# Substitutions at the interface of an antibody Fv with a Nudix hydrolase domain

The target was a Nudix hydrolase domain-containing protein from Rhodobacterales.

Target sequence: MGRPISGAKLALFVGDRLATMLRDDGPNMKWPNYWDLPGGGWEEGETPLQCALRETQEELNLAIDPGIVRWGRDYGATSGNITWFFAAHVPAETAQDIALGDEGQAWDLMDVQTFLDHDMVVPLFKPRLRDYLAGVRSAEF

Starting Fv, numbered sequentially along each chain: VH: QVQLQESGPGLVKPSQTLSLTCSFSGFSVSSSYLPAGWIRQPSGKGLEWLAHIYSSDRIYYNPSLKSRLTISKDTSKNQVSLKITSVTAADTAVYFCAHLDEATIGFDYWGQGTLVTVSS VL: DIQMTQSTSSLSASVGDRVTITCRASQSIQKHLNWYQQKPGKAVKLLIYYADDLQSGVPSRFSGSGSGTDYTLTISSLQQEDFATYFCQQKNPRTGTFGQGTKLEIK

In silico complex, binder last:
Amino acid sequence: MGRPISGAKLALFVGDRLATMLRDDGPNMKWPNYWDLPGGGWEEGETPLQCALRETQEELNLAIDPGIVRWGRDYGATSGNITWFFAAHVPAETAQDIALGDEGQAWDLMDVQTFLDHDMVVPLFKPRLRDYLAGVRSAEF
Amino acid sequence: QVQLQESGPGLVKPSQTLSLTCSFSGFSVSSSYLPAGWIRQPSGKGLEWLAHIYSSDRIYYNPSLKSRLTISKDTSKNQVSLKITSVTAADTAVYFCAHLDEATIGFDYWGQGTLVTVSS
Amino acid sequence: DIQMTQSTSSLSASVGDRVTITCRASQSIQKHLNWYQQKPGKAVKLLIYYADDLQSGVPSRFSGSGSGTDYTLTISSLQQEDFATYFCQQKNPRTGTFGQGTKLEIK
Repeated sequence: MGRPISGAKLALFVGDRLATMLRDDGPNMKWPNYWDLPGGGWEEGETPLQCALRETQEELNLAIDPGIVRWGRDYGATSGNITWFFAAHVPAETAQDIALGDEGQAWDLMDVQTFLDHDMVVPLFKPRLRDYLAGVRSAEF
Repeated sequence: QVQLQESGPGLVKPSQTLSLTCSFSGFSVSSSYLPAGWIRQPSGKGLEWLAHIYSSDRIYYNPSLKSRLTISKDTSKNQVSLKITSVTAADTAVYFCAHLDEATIGFDYWGQGTLVTVSS
Repeated sequence: DIQMTQSTSSLSASVGDRVTITCRASQSIQKHLNWYQQKPGKAVKLLIYYADDLQSGVPSRFSGSGSGTDYTLTISSLQQEDFATYFCQQKNPRTGTFGQGTKLEIK
């Protein structure tokens, strides 16, 4: 077990596009004005999947059934922390239910290739999304 | 662990094209698409970034040299190459290739460098 | 174009010293700054990315800080193996401009 969990992210496909959020602008903000995926910091007593889904509800107003999440992997970060990266698919009409929460400047549905090629996407998500798209095996969660 | 090795001509005459090749070994899944950059260092001087290429094949060049530079890759040979046209003595330097870690956007693994001298 | 300045070209220090190396950008670079270590005969090593994130395998005595235009690399207790040249680099997805380097020498 050992290594602490720092957070979890969800690559949520709404139809064929990824749900994204534009991070706030601020001098002390990491990755200001970059496009982000739903997710955030881990809270004691939850699984990494619960973390990702809680944050998705808070940030985009979407309640995602844990049972539809079939892919996830843990990724090492600097000095001992683990972050989880999940992928899930929902019908395109789910877009009608999206509403921006209290954080972030905007949300958008991005084509996958647009996301991967976008200079203003938080860069660490790109190789993780590529793992999913390439069929890298899921970890157990 | 990714390992990189530069290969170049050693000596090039002025006005010619300098061609360099970087060979990758020790792949992970993420490095198999050859994200890489080229950096040079003239004797006794600092590092100068020349170009980098992403897994997606997006390419960026140092603007001061862009008209003379071409970066390319050949995934079948696990190689990334750099060409510099119309070389002069100012192009004499040690040339490094480096892996571009797309999660950090840093050059995390570097080759040992290869010296190229431009002399008539 | 963004220019990166390391105003000190060389520093002398002793083992055990706390050392600070500075780097200034010609305009705000929003923490898009990396630090590298170069030693003769060795491959260049990435130390710090995104101003203050420590690269895997780098000793914890190295740290980075800064925002806007002013950035620093700190070595909290200098070790024998830390005598080297240190470069900052403004690095975002499109660019990669290096500073001139600061050589750290034994006193």

All structures and changes in binding reported here were computed rather than measured.

## The CDR3 loops and CDR-L2

The first candidate changed VH isoleucine 105 to leucine in CDR-H3, where the isoleucine rested against target Pro123. The predicted interface was about as good as that of the starting design, which remained the running best. Leucine kept the contact with Pro123 and also reached target Trp31, suggesting that either branched hydrocarbon could fit against these rings.

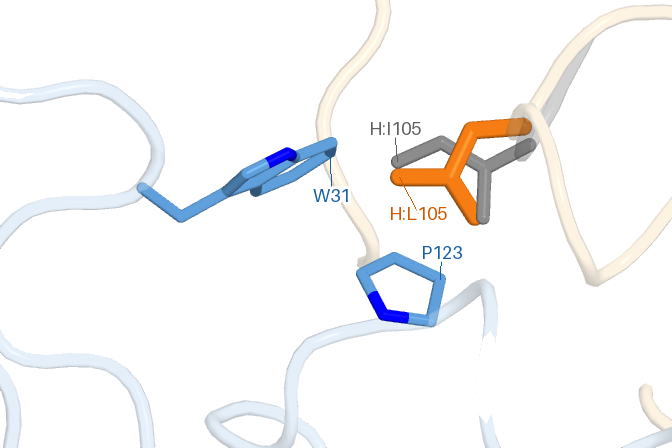
VH isoleucine 105 to leucine beside target Trp31 and Pro123, with the old side chain in gray, the new one in orange and target residues in blue. The close-ups each come from a single predicted structure, whose polar contacts are dashed; only those that persist from model to model count as bonds in the text.

In CDR-L3, VL proline 93 to histidine replaced a residue that lay against target Asp119. With histidine introduced, predicted affinity fell sharply. The binder could not be placed reliably, so the new contacts were unknown. The loop may have needed the compact shape or backbone restraint of proline.

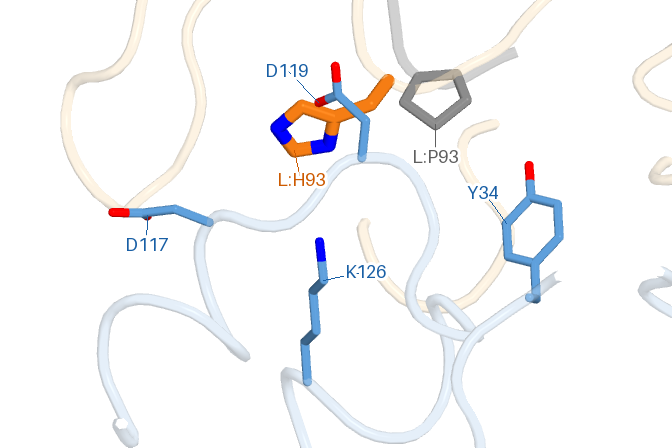
VL proline 93 to histidine, with target Tyr34, Asp117, Asp119 and Lys126.

VL aspartate 53 to glutamine altered a CDR-L2 residue that formed a salt bridge with target Lys30. As a result, much of the predicted affinity was lost. No dependable complex emerged, but glutamine is neutral, and the missing charge opposite the lysine was a plausible cause.

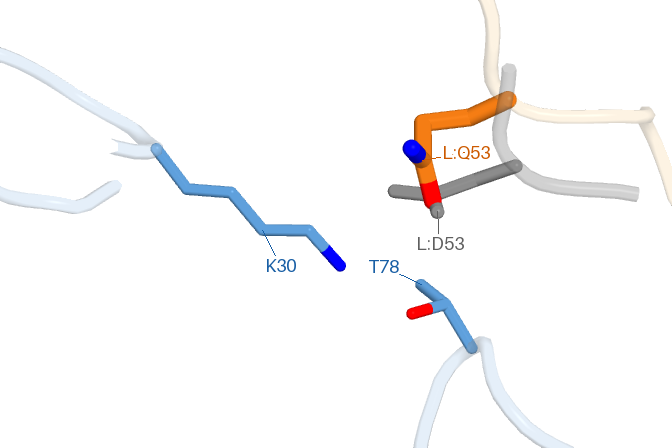
VL aspartate 53 to glutamine, with target Lys30 and Thr78.

VH isoleucine 105 to methionine revisited the contact with target Pro123. The substitution was predicted to make the Fv a far looser binder than the running best, and its placement was uncertain. Since leucine had been tolerated, the site appeared to prefer a branched hydrophobic side chain to a long, flexible one.

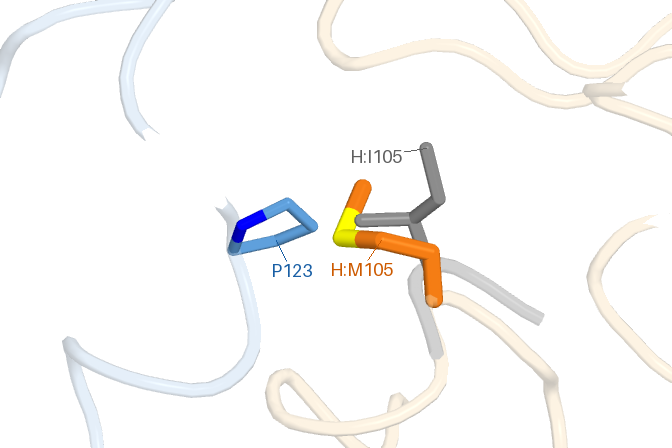
VH isoleucine 105 to methionine, with target Pro123.

The next candidate changed VL arginine 94 to tyrosine in CDR-L3, where the arginine leaned on target Asp119 and paired with its charge. Where tyrosine was introduced, modelled affinity slipped. The binding geometry was unresolved, although a neutral aromatic ring could not have reproduced the salt bridge.

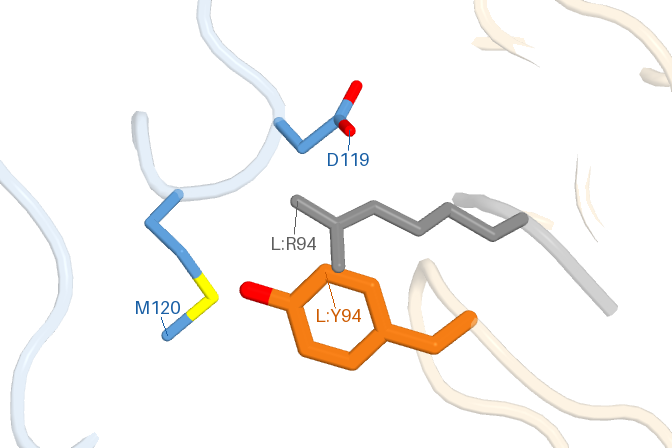
VL arginine 94 to tyrosine, with target Asp119 and Met120.

VH alanine 103 to glutamine enlarged a CDR-H3 residue that touched Leu124 in a helical part of the target. According to the prediction, this probably lowered affinity by a wide margin. No trustworthy arrangement was found. A space suited to a methyl group may have been too tight and too nonpolar for glutamine.

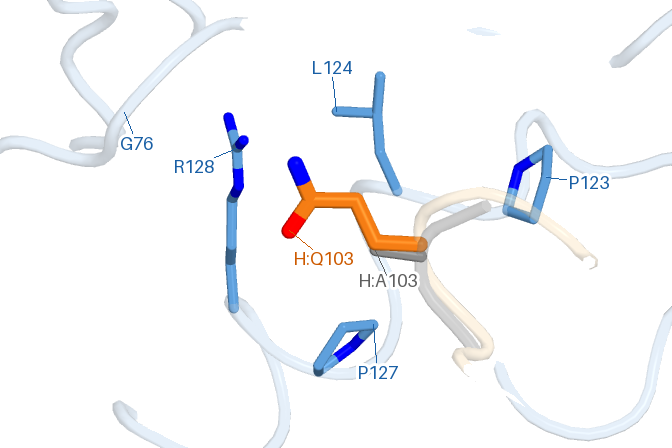
VH alanine 103 to glutamine, with target Pro123, Leu124, Pro127 and Arg128.

VL arginine 94 to methionine placed a long, uncharged side chain where arginine had paired with target Asp119. The predicted interface was worse than that of the running best, and its contacts could not be assigned. Tyrosine and methionine differ in shape but both lack a positive charge, which pointed to the salt bridge as the useful feature.

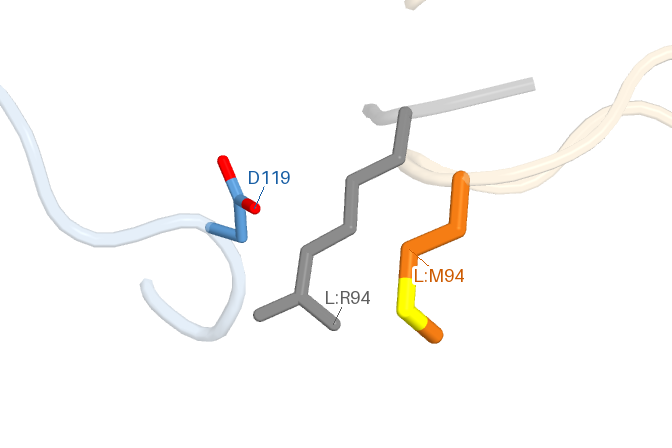
VL arginine 94 to methionine, with target Asp119.

## The loops around target Asp117 and Trp31

One candidate combined VH arginine 58 to serine with VH isoleucine 105 to asparagine. The arginine, in CDR-H2, lay against target Asp117 and formed salt bridges with Asp117 and Asp119, close to the like charge of target Lys126. The isoleucine touched target Pro123. With both introduced, computed affinity fell steeply, and no reliable binding mode remained. The loss of either the charge pairing or the hydrophobic contact could have been responsible.

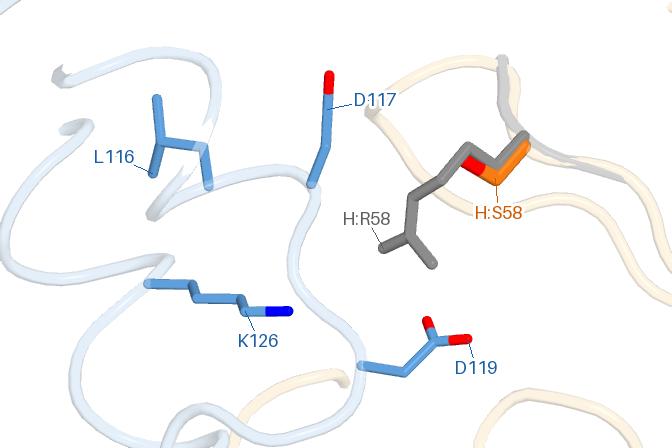
VH arginine 58 to serine, with the candidate laid onto the earlier design's pose, beside target Leu116, Asp117, Asp119 and Lys126.

VL tyrosine 50 to phenylalanine altered a CDR-L2 residue that sat against target Lys30 and Trp31 and hydrogen-bonded to the Trp31 backbone. A large loss of predicted affinity resulted, and the starting design was still the running best. Phenylalanine lacks the hydroxyl, but the complex was too uncertain to show whether the missing hydrogen bond explained the drop.

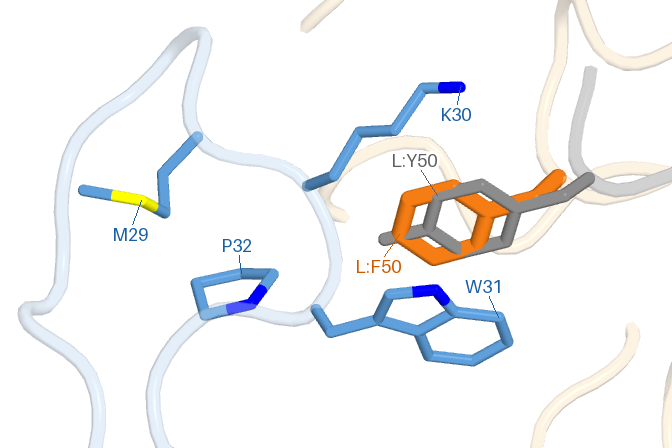
VL tyrosine 50 to phenylalanine, with target Met29, Lys30, Trp31 and Pro32.

VL asparagine 92 to aspartate added a negative charge at a CDR-L3 position that had no persistent contact with the target. The substitution was predicted to make the Fv a tighter binder, and it was carried forward. Aspartate made no lasting contact either, so the contacts did not explain the gain. An effect on the loop bearing VL Pro93 and Arg94 was possible.

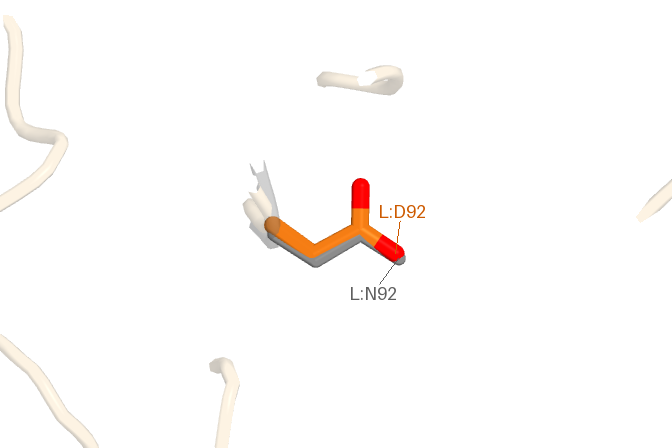
VL asparagine 92 to aspartate, with no target residue close enough to be drawn.

## CDR-H1 and CDR-H2

VH proline 35 to alanine, in CDR-H1, was paired with VH serine 56 to proline, in CDR-H2. In the running best, VH Pro35 had no stable target contact, while VH Ser56 hydrogen-bonded to target Asp117. Where both substitutions were made, predicted affinity climbed, and both were kept. Neither new residue consistently touched the target, but VH Tyr33 now lay against target Arg130 and VH Glu102 against target Lys126. Because proline restricts the backbone, removing one and adding another may have repositioned the loops, though neither substitution could be credited alone.

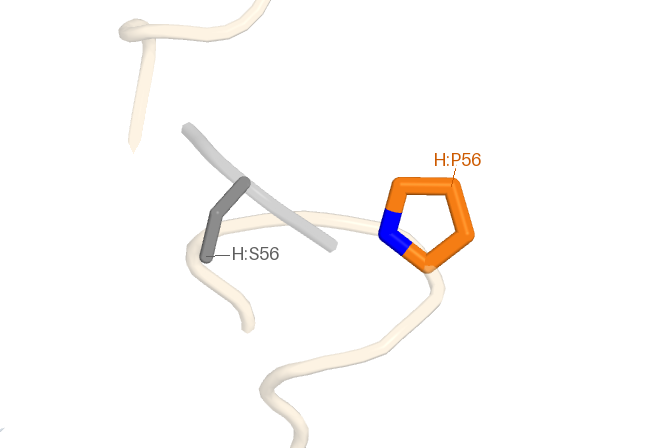
VH serine 56 to proline, with the old binder laid onto the new pose and no target residue close enough to be drawn.

VH arginine 58 to histidine came next. The arginine, still near target Lys126, now rested on target Asp117, hydrogen-bonded to its backbone and formed a salt bridge with target Asp119. According to the prediction, histidine probably lowered affinity greatly. It retained the backbone hydrogen bond but neither the packing nor the salt bridge. Being shorter and mostly neutral, histidine was likely a poor match for this acidic loop.

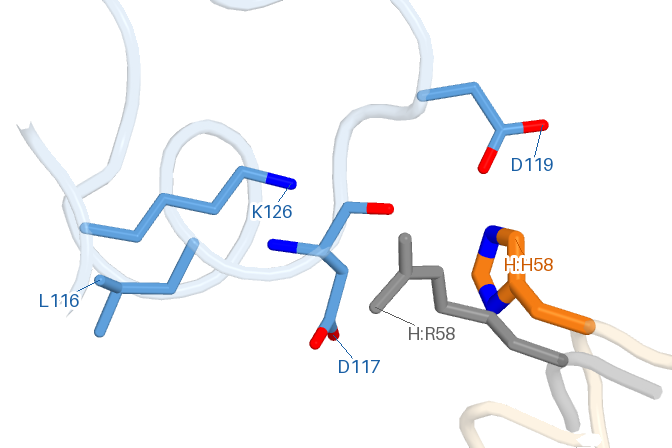
VH arginine 58 to histidine, with target Leu116, Asp117, Asp119 and Lys126.

## Contacts with target Lys30, Arg130 and the acidic loop

VH tyrosine 33 to tryptophan was combined with VL aspartate 52 to lysine. The CDR-H1 tyrosine touched target Arg130, and the CDR-L2 aspartate formed a salt bridge with target Lys30. The predicted interface was far worse than that of the running best. Tryptophan still met Arg130, whereas the new lysine found no regular partner, and VL Lys31 no longer lay near the like charge of target Lys30. The charge reversal was the likelier cause, although it was not tested alone.

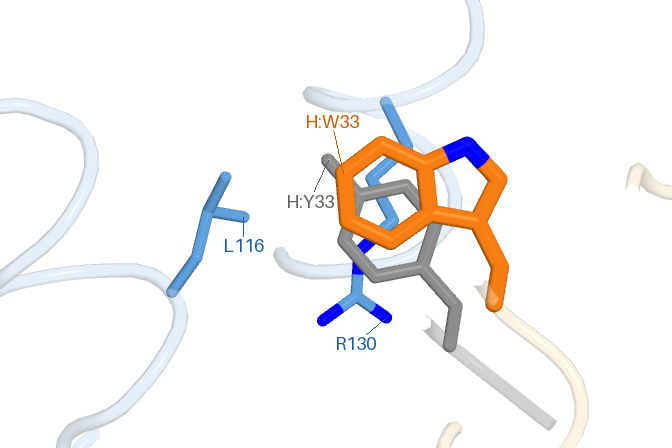
VH tyrosine 33 to tryptophan, with target Leu116 and Arg130.

VL tyrosine 50 to valine replaced the ring that contacted target Lys30 and Trp31, along with its hydrogen bond to the Trp31 backbone. With valine introduced, modelled affinity rose, and this candidate became the running best. Valine touched both residues without the hydrogen bond. New contacts formed between VL Gln30 and target Pro32, VL Lys31 and target Asn28, and VL Pro93 and target Tyr34, while VL Lys31 no longer sat close to target Lys30. The smaller side chain may have let the light chain settle closer. Phenylalanine, tried in an earlier background, had kept the bulk of the ring without the bond that perhaps compensated for it.

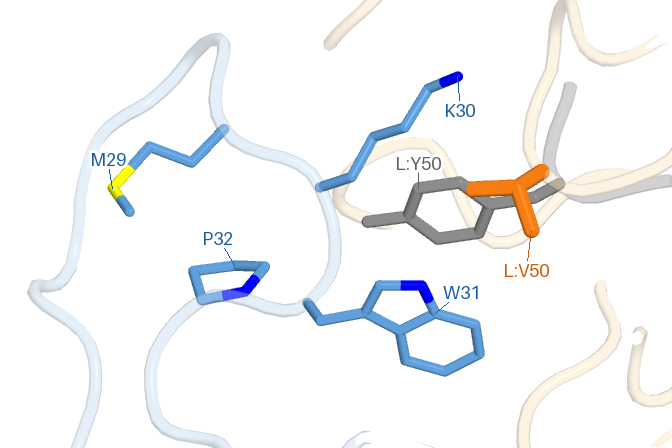
VL tyrosine 50 to valine, with target Met29, Lys30, Trp31 and Pro32.

Another candidate joined VH arginine 58 to serine with VL proline 93 to glutamate. The arginine engaged target Asp117 and Asp119, and the proline lay against target Tyr34 and Asp119. As a result of the pair, a great deal of predicted affinity was lost. The Fv bound in a different orientation, with serine hydrogen-bonded to the backbone of target Pro127. Glutamate touched target Pro123, Lys126 and Pro127 and formed salt bridges with Lys126 and Arg130. These new pairings apparently did not make up for the original hold on the acidic loop.

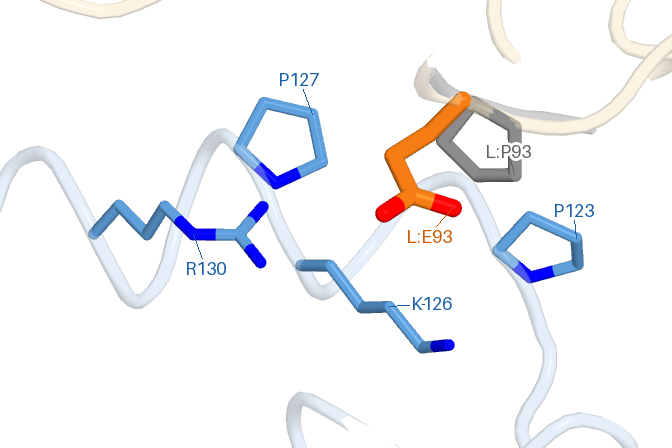
VL proline 93 to glutamate, with the old binder laid onto the new pose, beside target Pro123, Lys126, Pro127 and Arg130.

VL glutamine 30 to leucine, in CDR-L1, accompanied VL valine 50 to glutamate. The glutamine touched target Pro32, and the valine touched target Lys30 and Trp31. Where both were made, computed affinity slipped. Leucine kept the Pro32 contact, while glutamate met Trp31 and made a backbone hydrogen bond with Lys30 but no salt bridge. Contacts of VL Lys31 with target Asn28 and of VL Tyr49 with target Thr78 disappeared, suggesting that one or both substitutions disturbed the seating of the light chain.

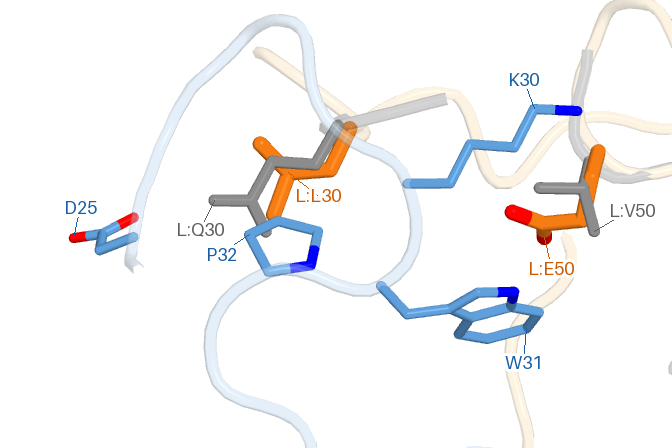
VL valine 50 to glutamate and VL glutamine 30 to leucine, with target Asp25, Lys30, Trp31 and Pro32.

VH serine 55 to asparagine lengthened a CDR-H2 residue that had no sustained target contact. Predicted affinity was roughly preserved, and the running best was unchanged. Asparagine gained a hydrogen bond to target Asp117, which may have done little more than replace bonds to water.

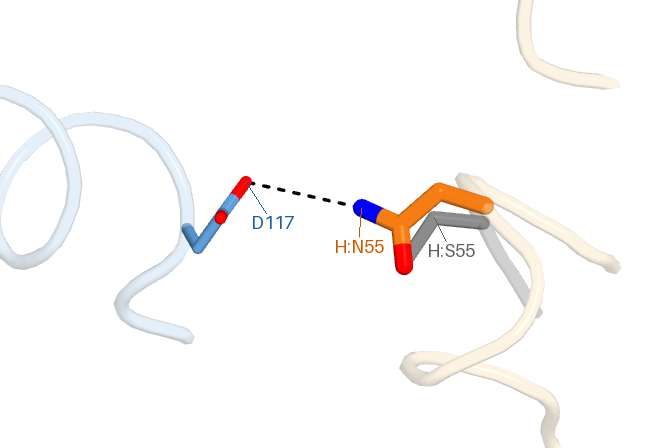
VH serine 55 to asparagine, with target Asp117.

## The interface as a whole

The best design overall carried VL asparagine 92 to aspartate, VH proline 35 to alanine, VH serine 56 to proline and VL tyrosine 50 to valine. It was predicted to bind far better than the starting design, and its interface was modelled with confidence.

Final Fv: VH: QVQLQESGPGLVKPSQTLSLTCSFSGFSVSSSYLAAGWIRQPSGKGLEWLAHIYSPDRIYYNPSLKSRLTISKDTSKNQVSLKITSVTAADTAVYFCAHLDEATIGFDYWGQGTLVTVSS VL: DIQMTQSTSSLSASVGDRVTITCRASQSIQKHLNWYQQKPGKAVKLLIYVADDLQSGVPSRFSGSGSGTDYTLTISSLQQEDFATYFCQQKDPRTGTFGQGTKLEIK

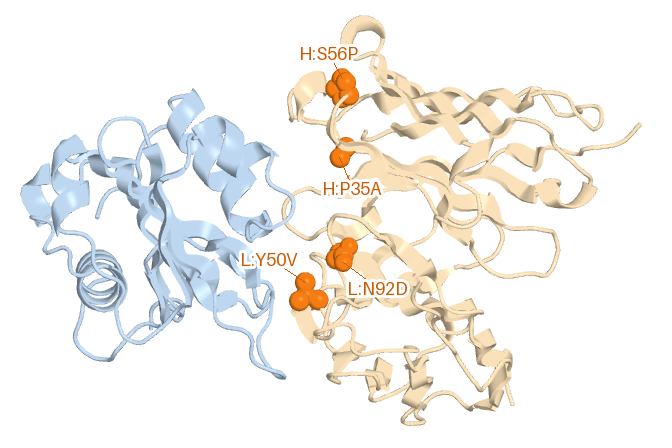
The whole final complex, with the target in pale blue, the binder in pale orange and the side chains that differ from the start as orange spheres.

The predictions favored complementary charges at three sites. VH Arg58 and VL Arg94 paired with target Asp119, supported by a hydrogen bond from VH Tyr60. VL Asp52 and Asp53 paired with target Lys30, and VH Glu102, which was never varied, paired with target Arg130.

Around these charges, the predictions favored compact nonpolar side chains: alanine at VH 103 against target Leu124, isoleucine or leucine at VH 105 against target Trp31 and Pro123, valine at VL 50 against target Lys30 and Trp31, and proline at VL 93 against target Tyr34 and Asp119. They also favored VL Asp92 and the pair of VH Ala35 and Pro56, which presumably acted indirectly.

The predictions disfavored candidates that neutralized or reversed the charges facing target Asp119 and Lys30, or that put long or polar side chains at the compact positions. An added hydrogen bond or salt bridge was not enough by itself to improve predicted binding.